Designing a nanobody against a (2Fe-2S)-binding protein

The target was a (2Fe-2S)-binding protein from Paracoccaceae, or possibly one domain of it. Its site took in the N-terminal residues from Met1 to Ser8, a strand carrying Asp36 and Pro38, and a loop region presenting Gln58, Phe59, Leu60, Pro61 and Tyr64.

Target sequence: MIWTELSSAPPLGTVVPGGDLQSGARAVTVTTDAGDFPLLLVMTDDGIKGFVNACPHQFLPLDYRSPHLMSHDGTKLMCSAHGAIFDARTGDGVGGHGLGCSLSPVPLHRTDGQLVIGSRTP

Starting nanobody: QVQLVESGGGLVQAGGSLRLSCAASGFTGIIDIQAWYRQAPGKEREWVAAIIVKTGTTKYADSVKGRFTISRDNAKNTVYLQMNSLKPEDTAVYYCYVLSERHYWGQGTQVTVSA

Predicted complex (target, then binder):
């Protein structure tokens, strides 16, 4: 699934709530005229990453049963609903029911201290 | 108020067919995904099929590929599950699911497939 396939996908440049995240993962809702987009923010050693907050096959939010999604070493995300394990930086499935699938990345960048939807323009 | 109403369940012999419907009403926000799950006695609820509303893209669990078809009537916000070549292991309560501003579940409809 590509994040723009959801009807609620926000326009490029939309300010994301929760961009003050310092560690771990945070489920946020990005509300625009397009709808309420389910976003997962993840702090990694490569900065904040974004993913659609829906497991690739089952479409439940990763935090369905528990808000505690990060592995002890901060490198993996765990779906609380069915035990899928993903790489926190890339969203690639690396264990459990996540093997053979991936989370859907949402491009994020900072501008003027705000976290926004989209890639930096060249 | 949001309502999801499943219908079309029942008793059918193995090899038979059923068509489930889920009428979604009361949504003021955008619907992103509609799906079907099922739960057999003594088992965890499992995903069956999904449709991405914007694109019409469909996805299926391996256990139902080629036998089940999910479809949607956009004008009615109604999703269907056509179930063909039914097997006793398809016996379960079938639940409608909607992803919108949050996740929503229907009450379920029983499907029983006799040998």
């Amino acid at each position: 699934m590509i994040w723009t396939e959801l009807s609620s996908a926000p326009p490029l440049g939309t300010v994301v709530p929760g961009g003050d995240l310092q560690s771990g993962a945070r489920a946020v809702t990005v509300t625009t005229d397009a709808g309420d987009f389910p976003l997962l923010l993840v702090m990694t050693d490569d900065g904040i990453k974004g993913f659609v907050n829906a497991c690739p096959h089952q479409f439940l939010p990763l935090d369905y049963r528990s808000p505690h999604l990060m592995s002890h070493d901060g490198t993996k995300l765990m779906c609380s609903a069915h035990g899928a394990i993903f790489d926190a930086r890339t969203g690639d499935g690396v264990g459990g029911h996540g093997l053979g699938c991936s989370l859907s990345p949402v491009p994020l960048h900072r501008t003027d201290g705000q976290l926004v939807i989209g890639s930096r323009t060249p | 108020q949001v309502q999801l109403v499943e219908s079309g369940g029942g008793l059918v012999q193995a090899g038979g067919s059923l068509r489930l419907s889920c009428a979604a009403s009361g949504f003021t926000g955008i619907i992103d995904i509609q799906a079907w799950y099922r739960q057999a006695p003594g088992k965890e609820r499992e995903w069956v099929a999904a449709i991405i509303v914007k694109t019409g893209t469909t996805k299926y669990a391996d256990s139902v590929k080629g036998r089940f078809t999910i479809s949607r009537d956009n004008a009615k916000n109604t999703v269907y599950l056509q179930m063909n070549s039914l097997k006793p292991e398809d016996t379960a309560v079938y639940y409608c699911y909607v992803l919108s501003e949050r996740h929503y579940w229907g009450q379920g409809t029983q499907v029983t497939v006799s040998a």

Numbering runs sequentially along each chain and follows no antibody scheme. All structures and binding effects described here came from computation, and none was measured. Every substitution was made in the binder, on the best design so far, called the current lead.

Step 1 combined Gly29Ser in CDR1 with Tyr97Met in CDR3. The glycine had no lasting contact, while the tyrosine lay against target Phe59 and Leu60 and hydrogen-bonded to the Phe59 backbone. Predicted binding moved upward, and this became the current lead. Ser29 hydrogen-bonded to target Asp36. Met97 only grazed Phe59, but binder His103 took up a bond to that backbone, trading target Tyr64 for Leu60. These gains may have offset the lost tyrosine, though neither substitution was tested alone.

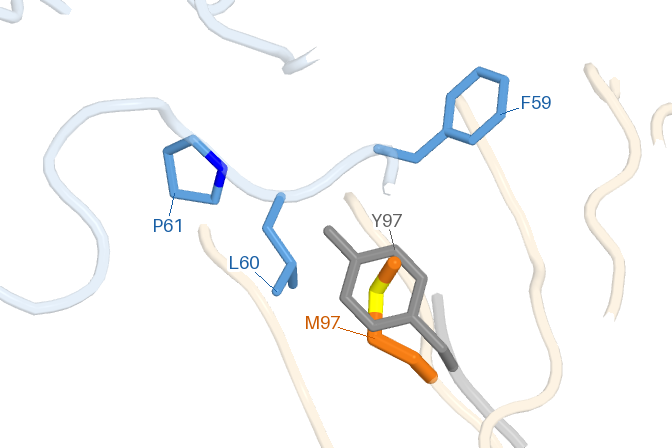
Tyr97Met beside target Phe59, Leu60 and Pro61, with the old side chain gray, the new one orange and target residues blue. These views use one predicted model apiece and draw its polar contacts as dashes; the text follows the consensus of the predictions, so the two can differ.

Step 2 was Ser100Thr, at a CDR3 serine that brushed target Asp36. The model indicated impaired binding, so the lead stood. Threonine only skimmed target Asp36 and Pro38, and binder Glu101 now reached target Thr29. These contacts did not explain the decline.

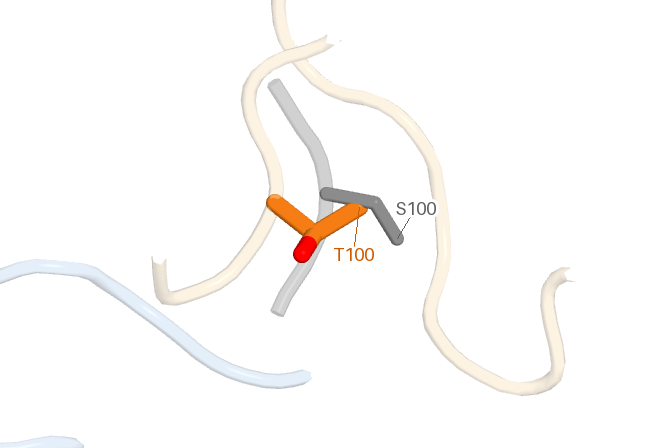
Ser100Thr, with no target residue near enough to be drawn.

Step 3 made Ser29Thr, Ile30Val, Thr55Gly and Leu99Tyr. Ser29 had bonded to target Asp36, and Ile30 had rested on target Ser7, Ser8 and Gly35. In CDR2, Thr55 had met target Glu5, while Leu99 in CDR3 had grazed target Pro38. The likely result was much worse binding, and the variant was dropped. It could not be placed reliably on the target. Shortening two contacting side chains may have cost packing, but no single cause could be identified.

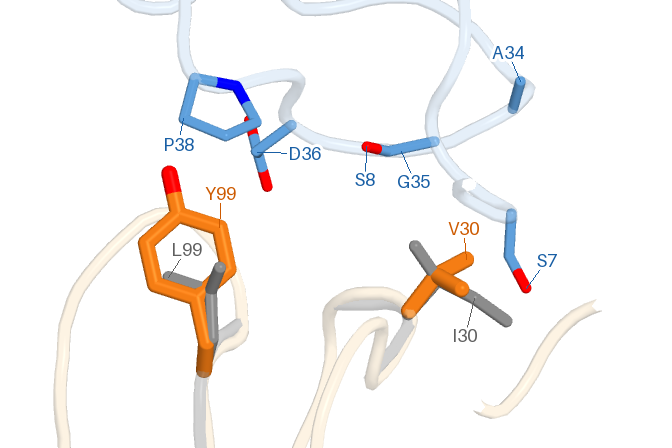
Ile30Val and Leu99Tyr, overlaid on the earlier design's pose, near target Ser7, Ser8, Gly35, Asp36 and Pro38.

Step 4 made Ser29Tyr, Ile30Thr, Ile52Leu and His103Gly. Besides the same two CDR1 contacts, it involved Ile52 of CDR2, against target Met1 and Glu5, and His103, which bonded to the target Phe59 backbone and touched Leu60 and Pro61. Predicted binding dropped sharply, and the lead stayed. No dependable binding arrangement emerged, perhaps because several parts of the interface were disturbed together.

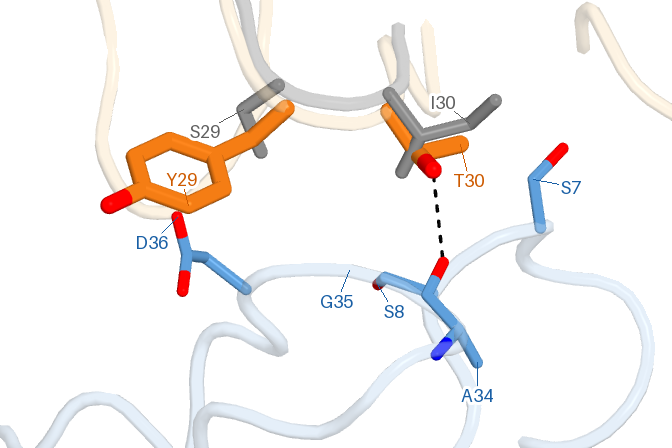
Ile30Thr and Ser29Tyr near target Ser7, Ser8, Gly35 and Asp36.

Step 5 made Asp32Gln, Ala50Met, Ile52Trp and Thr55His. Asp32 in CDR1 had touched target Leu6 and hydrogen-bonded to the backbone of Ser7 and Ser8 and to the Ser8 side chain. Ala50 in CDR2 had met target Phe59, while Ile52 and Thr55 flanked target Glu5. The prediction pointed steeply downward, and nothing was kept. The variant's placement was uncertain. All four replacements were larger, so crowding was a plausible cause.

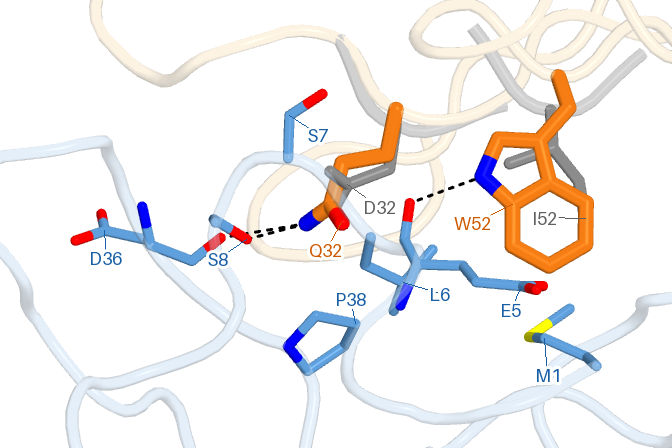
Asp32Gln and Ile52Trp near target Met1, Glu5, Leu6, Ser7 and Ser8.

Step 6 was Asp32Asn alone, at the residue bonded to target Ser7 and Ser8. The model gave weaker binding, and the aspartate stayed. Asparagine, similar in shape but uncharged, kept the same contacts, and the backbone of binder Ile31 gained a bond to target Ser7. Nothing in these contacts accounted for the loss.

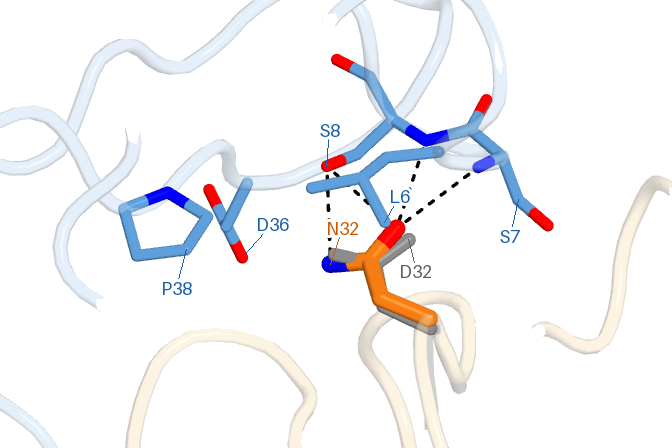
Asp32Asn beside target Leu6, Ser7, Ser8 and Asp36.

Step 7 changed CDR3 with Met97Tyr, Ser100Thr, Glu101Ala and His103Ala. Met97 and Ser100 had made only glancing contacts, Glu101 had pressed against the like-charged target Asp36, and His103 had bonded to the target Phe59 backbone. The upshot was likely better binding, and all four entered the current lead. Tyr97 recovered its backbone bond and its packing with target Phe59 and Leu60, while Thr100 stayed peripheral. Ala101 sat against target Thr29 and Asp36, and Ala103 against target Pro61 and Tyr64. The restored ring and relief of charge repulsion probably helped, though their shares could not be separated.

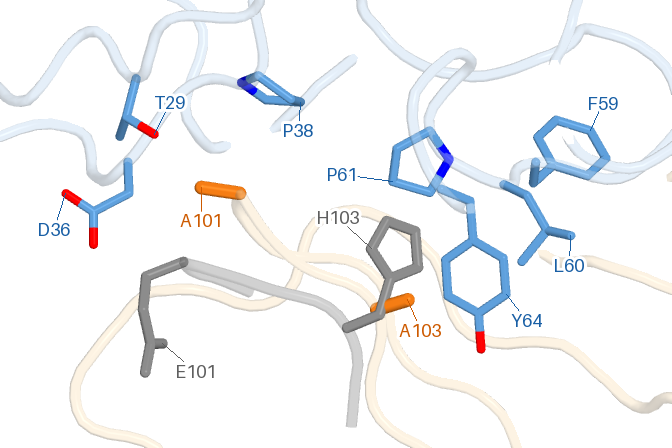
His103Ala and Glu101Ala near target Thr29, Asp36, Pro38, Pro61 and Tyr64.

Step 8 paired Asp32Glu with Ile33Asn in CDR1. Asp32 had held target Ser7 and Ser8, and Ile33 had bridged target Leu6 and Phe59. Computed binding fell heavily, and the pair was discarded. No trustworthy complex was obtained. Glutamate may have overshot the hydrogen-bond partners, and asparagine may have been too polar between two hydrophobic residues.

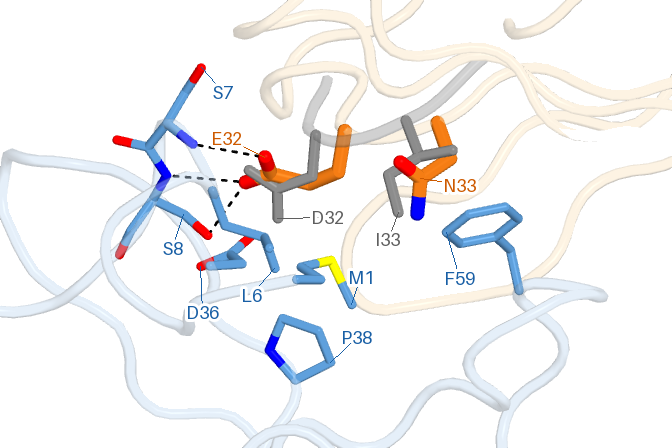
Asp32Glu and Ile33Asn near target Leu6, Ser7, Ser8 and Phe59.

Step 9 was Tyr97Val, replacing the ring against target Phe59 and Leu60. The predicted direction was downward, and tyrosine was retained. Valine made no persistent contact, presumably because it was too short, and it had no hydroxyl to offer the target backbone.

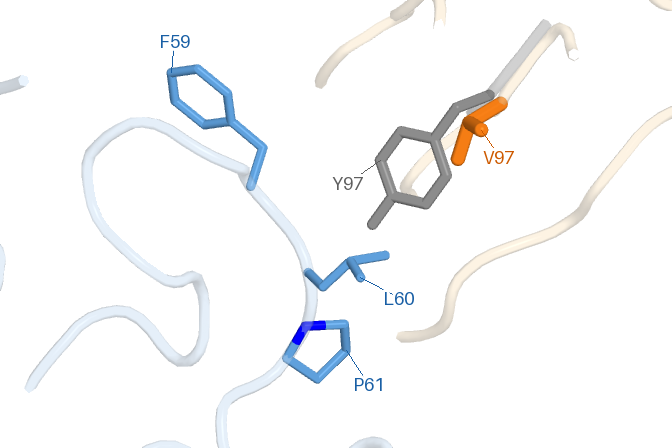
Tyr97Val beside target Phe59, Leu60 and Pro61.

Step 10 made Ile33Leu, Lys59Ile, Tyr97Ile and Ala103Ser. Binder Ile33, Tyr97 and the CDR2 residue Lys59 had all touched target Phe59, and Ala103 had met target Pro61 and Tyr64. The model indicated badly impaired binding, leaving the lead unchanged. Leu33 and Ile59 preserved their contacts, but Ile97 only brushed target Leu60, and Ser103 lost target Tyr64. Those two losses were the likeliest contributors.

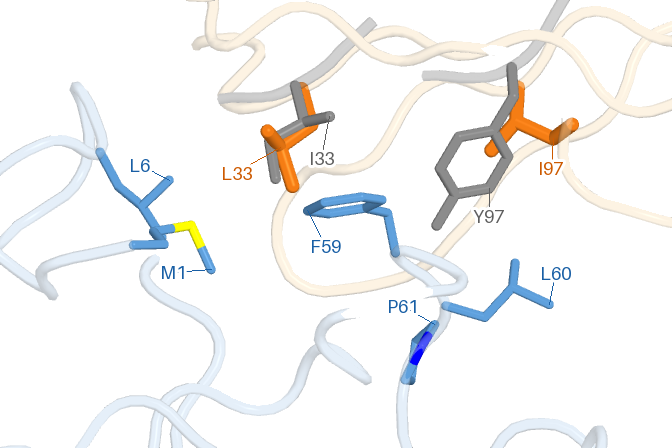
Ile33Leu and Tyr97Ile near target Leu6, Phe59, Leu60 and Pro61.

Step 11 was Lys54Val in CDR2. The lysine had lain along target Glu5, Leu6 and Ser7 and hydrogen-bonded to the Thr4 backbone. In short, binding was likely far worse, and lysine stayed. Valine kept Leu6 and Ser7 but lost Thr4 and Glu5, and a new bond from binder Ile31 to target Ser7 did not compensate. The position apparently needed a long side chain with a hydrogen-bond donor at its tip.

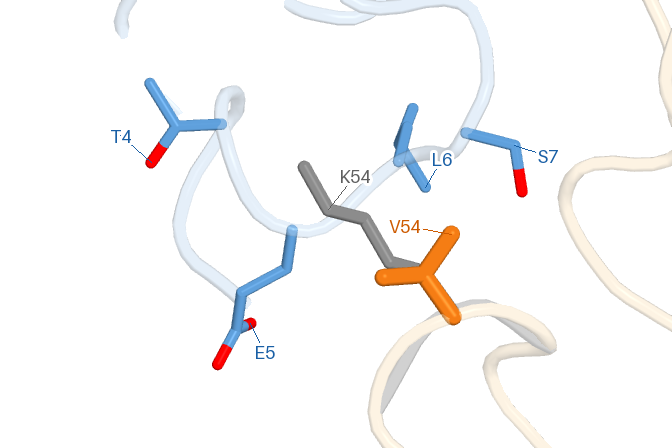
Lys54Val beside target Thr4, Glu5, Leu6 and Ser7.

Step 12 made Ile31Asn, Ile52Tyr, Thr55Lys and Tyr97Trp. Ile31 in CDR1 had grazed target Ser7, Ile52 and Thr55 had met target Glu5, and Tyr97 had held the Phe59 loop. Modelled binding dropped a long way, and the variant was set aside. Its position on the target was unresolved. As in step 5, added bulk at binder positions 52 and 55 was one possible cause.

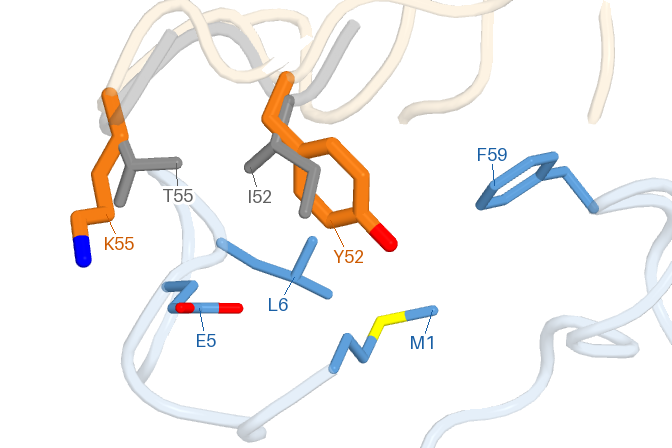
Ile52Tyr and Thr55Lys near target Met1, Glu5, Leu6 and Phe59.

Step 13 was Tyr97Asn, again replacing the partner of target Phe59 and Leu60. Predicted binding went down, so the lead held. Asparagine scarcely reached Leu60 and made no bond to Phe59, suggesting that polarity was of little use without length.

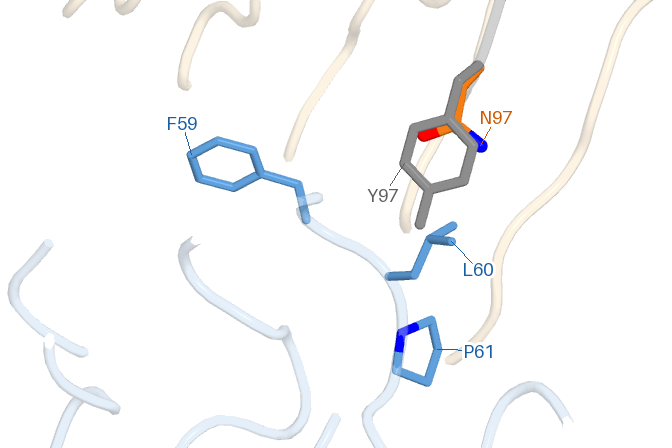
Tyr97Asn beside target Phe59, Leu60 and Pro61.

Step 14 revisited Asp32Asn, with the aspartate still touching target Leu6 and bonded to Ser7 and Ser8. The model showed improved binding, and this became the current lead. Asn32 kept those contacts, binder Ile31 again bonded to target Ser7, and binder Ala101 gained target Pro38. Since the same substitution had lost in step 6, its value apparently depended on the intervening CDR3 changes. The contacts did not fully explain the reversal.

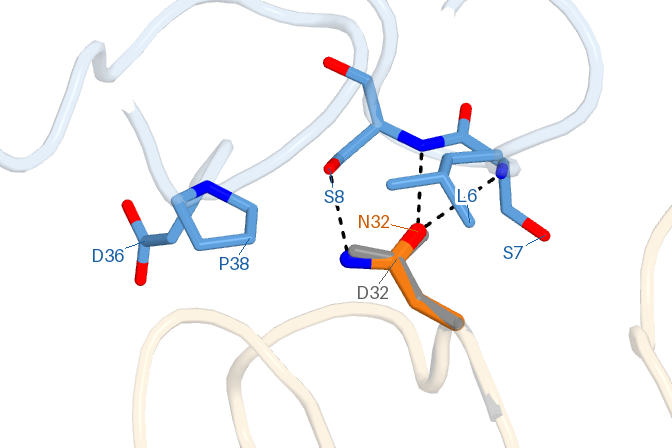
Asp32Asn near target Leu6, Ser7, Ser8, Asp36 and Pro38.

Step 15 was Ile33Met, between target Leu6 and Phe59. There was likely no real change in binding, and isoleucine stayed. Methionine kept Phe59 but lost Leu6, suggesting some tolerance for another hydrophobic shape.

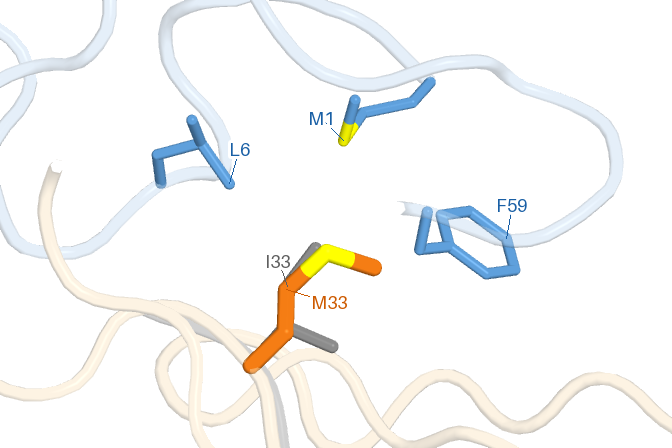
Ile33Met near target Met1, Leu6 and Phe59.

Step 16 made Ile30Arg, Ala50Thr, Tyr97Arg and Leu99Met. Ile30 had rested on target Ser7 and Ser8, Ala50 and Tyr97 on target Phe59, and Leu99 on target Pro61. Predicted binding declined, and the lead was kept. Arg30 left Ser8 and bonded to the target Ala34 backbone, Thr50 kept Phe59, and Met99 added target Pro38 and Ala54. Arg97 retained the backbone bond but no longer packed against Phe59, and binder Ala103 lost target Tyr64. The lost packing may have outweighed the additions.

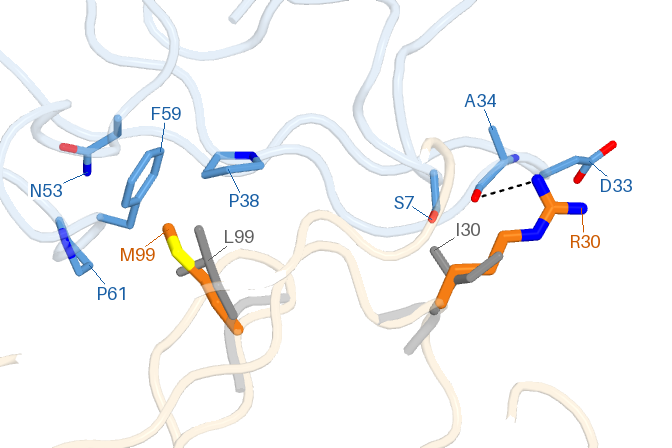
Ile30Arg and Leu99Met near target Ser7, Ala34, Pro38, Phe59 and Pro61.

The best design was the lead from step 14, carrying Gly29Ser, Asp32Asn, Ser100Thr, Glu101Ala and His103Ala, with the original Tyr97 restored. Its interface was modelled with confidence, and it was predicted to bind far better than the start.

Final nanobody: QVQLVESGGGLVQAGGSLRLSCAASGFTSIINIQAWYRQAPGKEREWVAAIIVKTGTTKYADSVKGRFTISRDNAKNTVYLQMNSLKPEDTAVYYCYVLTARAYWGQGTQVTVSA

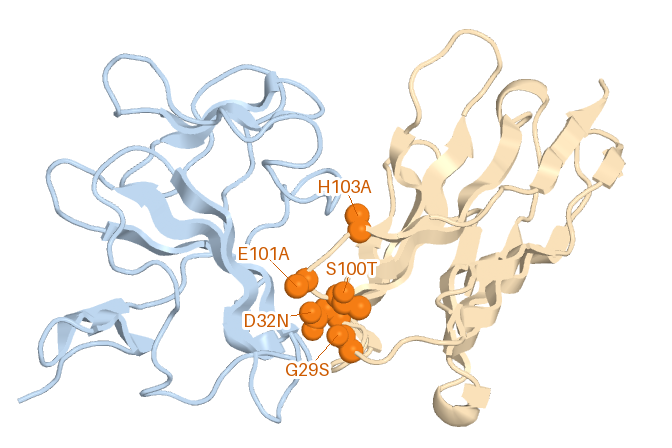
The final complex, with the target pale blue, the binder pale orange and the side chains that differ from the start as orange spheres.

The predictions favored a binder that gripped two regions. Around target Phe59 and Leu60, they favored tyrosine at binder position 97, supplying both packing and a backbone bond, and a hydrophobic residue at 33. Binder Ala50 and Lys59 and the framework residues Tyr37, Trp47 and Trp105 completed that surface. Along target Thr4 to Ser8, they favored lysine at 54 and a short hydrogen-bonding side chain at 32, with asparagine preferred only after CDR3 had changed.

On evidence from combined substitutions, they also favored serine at binder position 29 and alanine at 101 beside target Asp36, and alanine at 103 against target Pro61 and Tyr64. The clearest things to avoid were short side chains at binder positions 54 and 97. More tentatively, the predictions argued against a longer side chain at 32, a polar one at 33, added bulk at 52 and 55, and a negative charge at 101.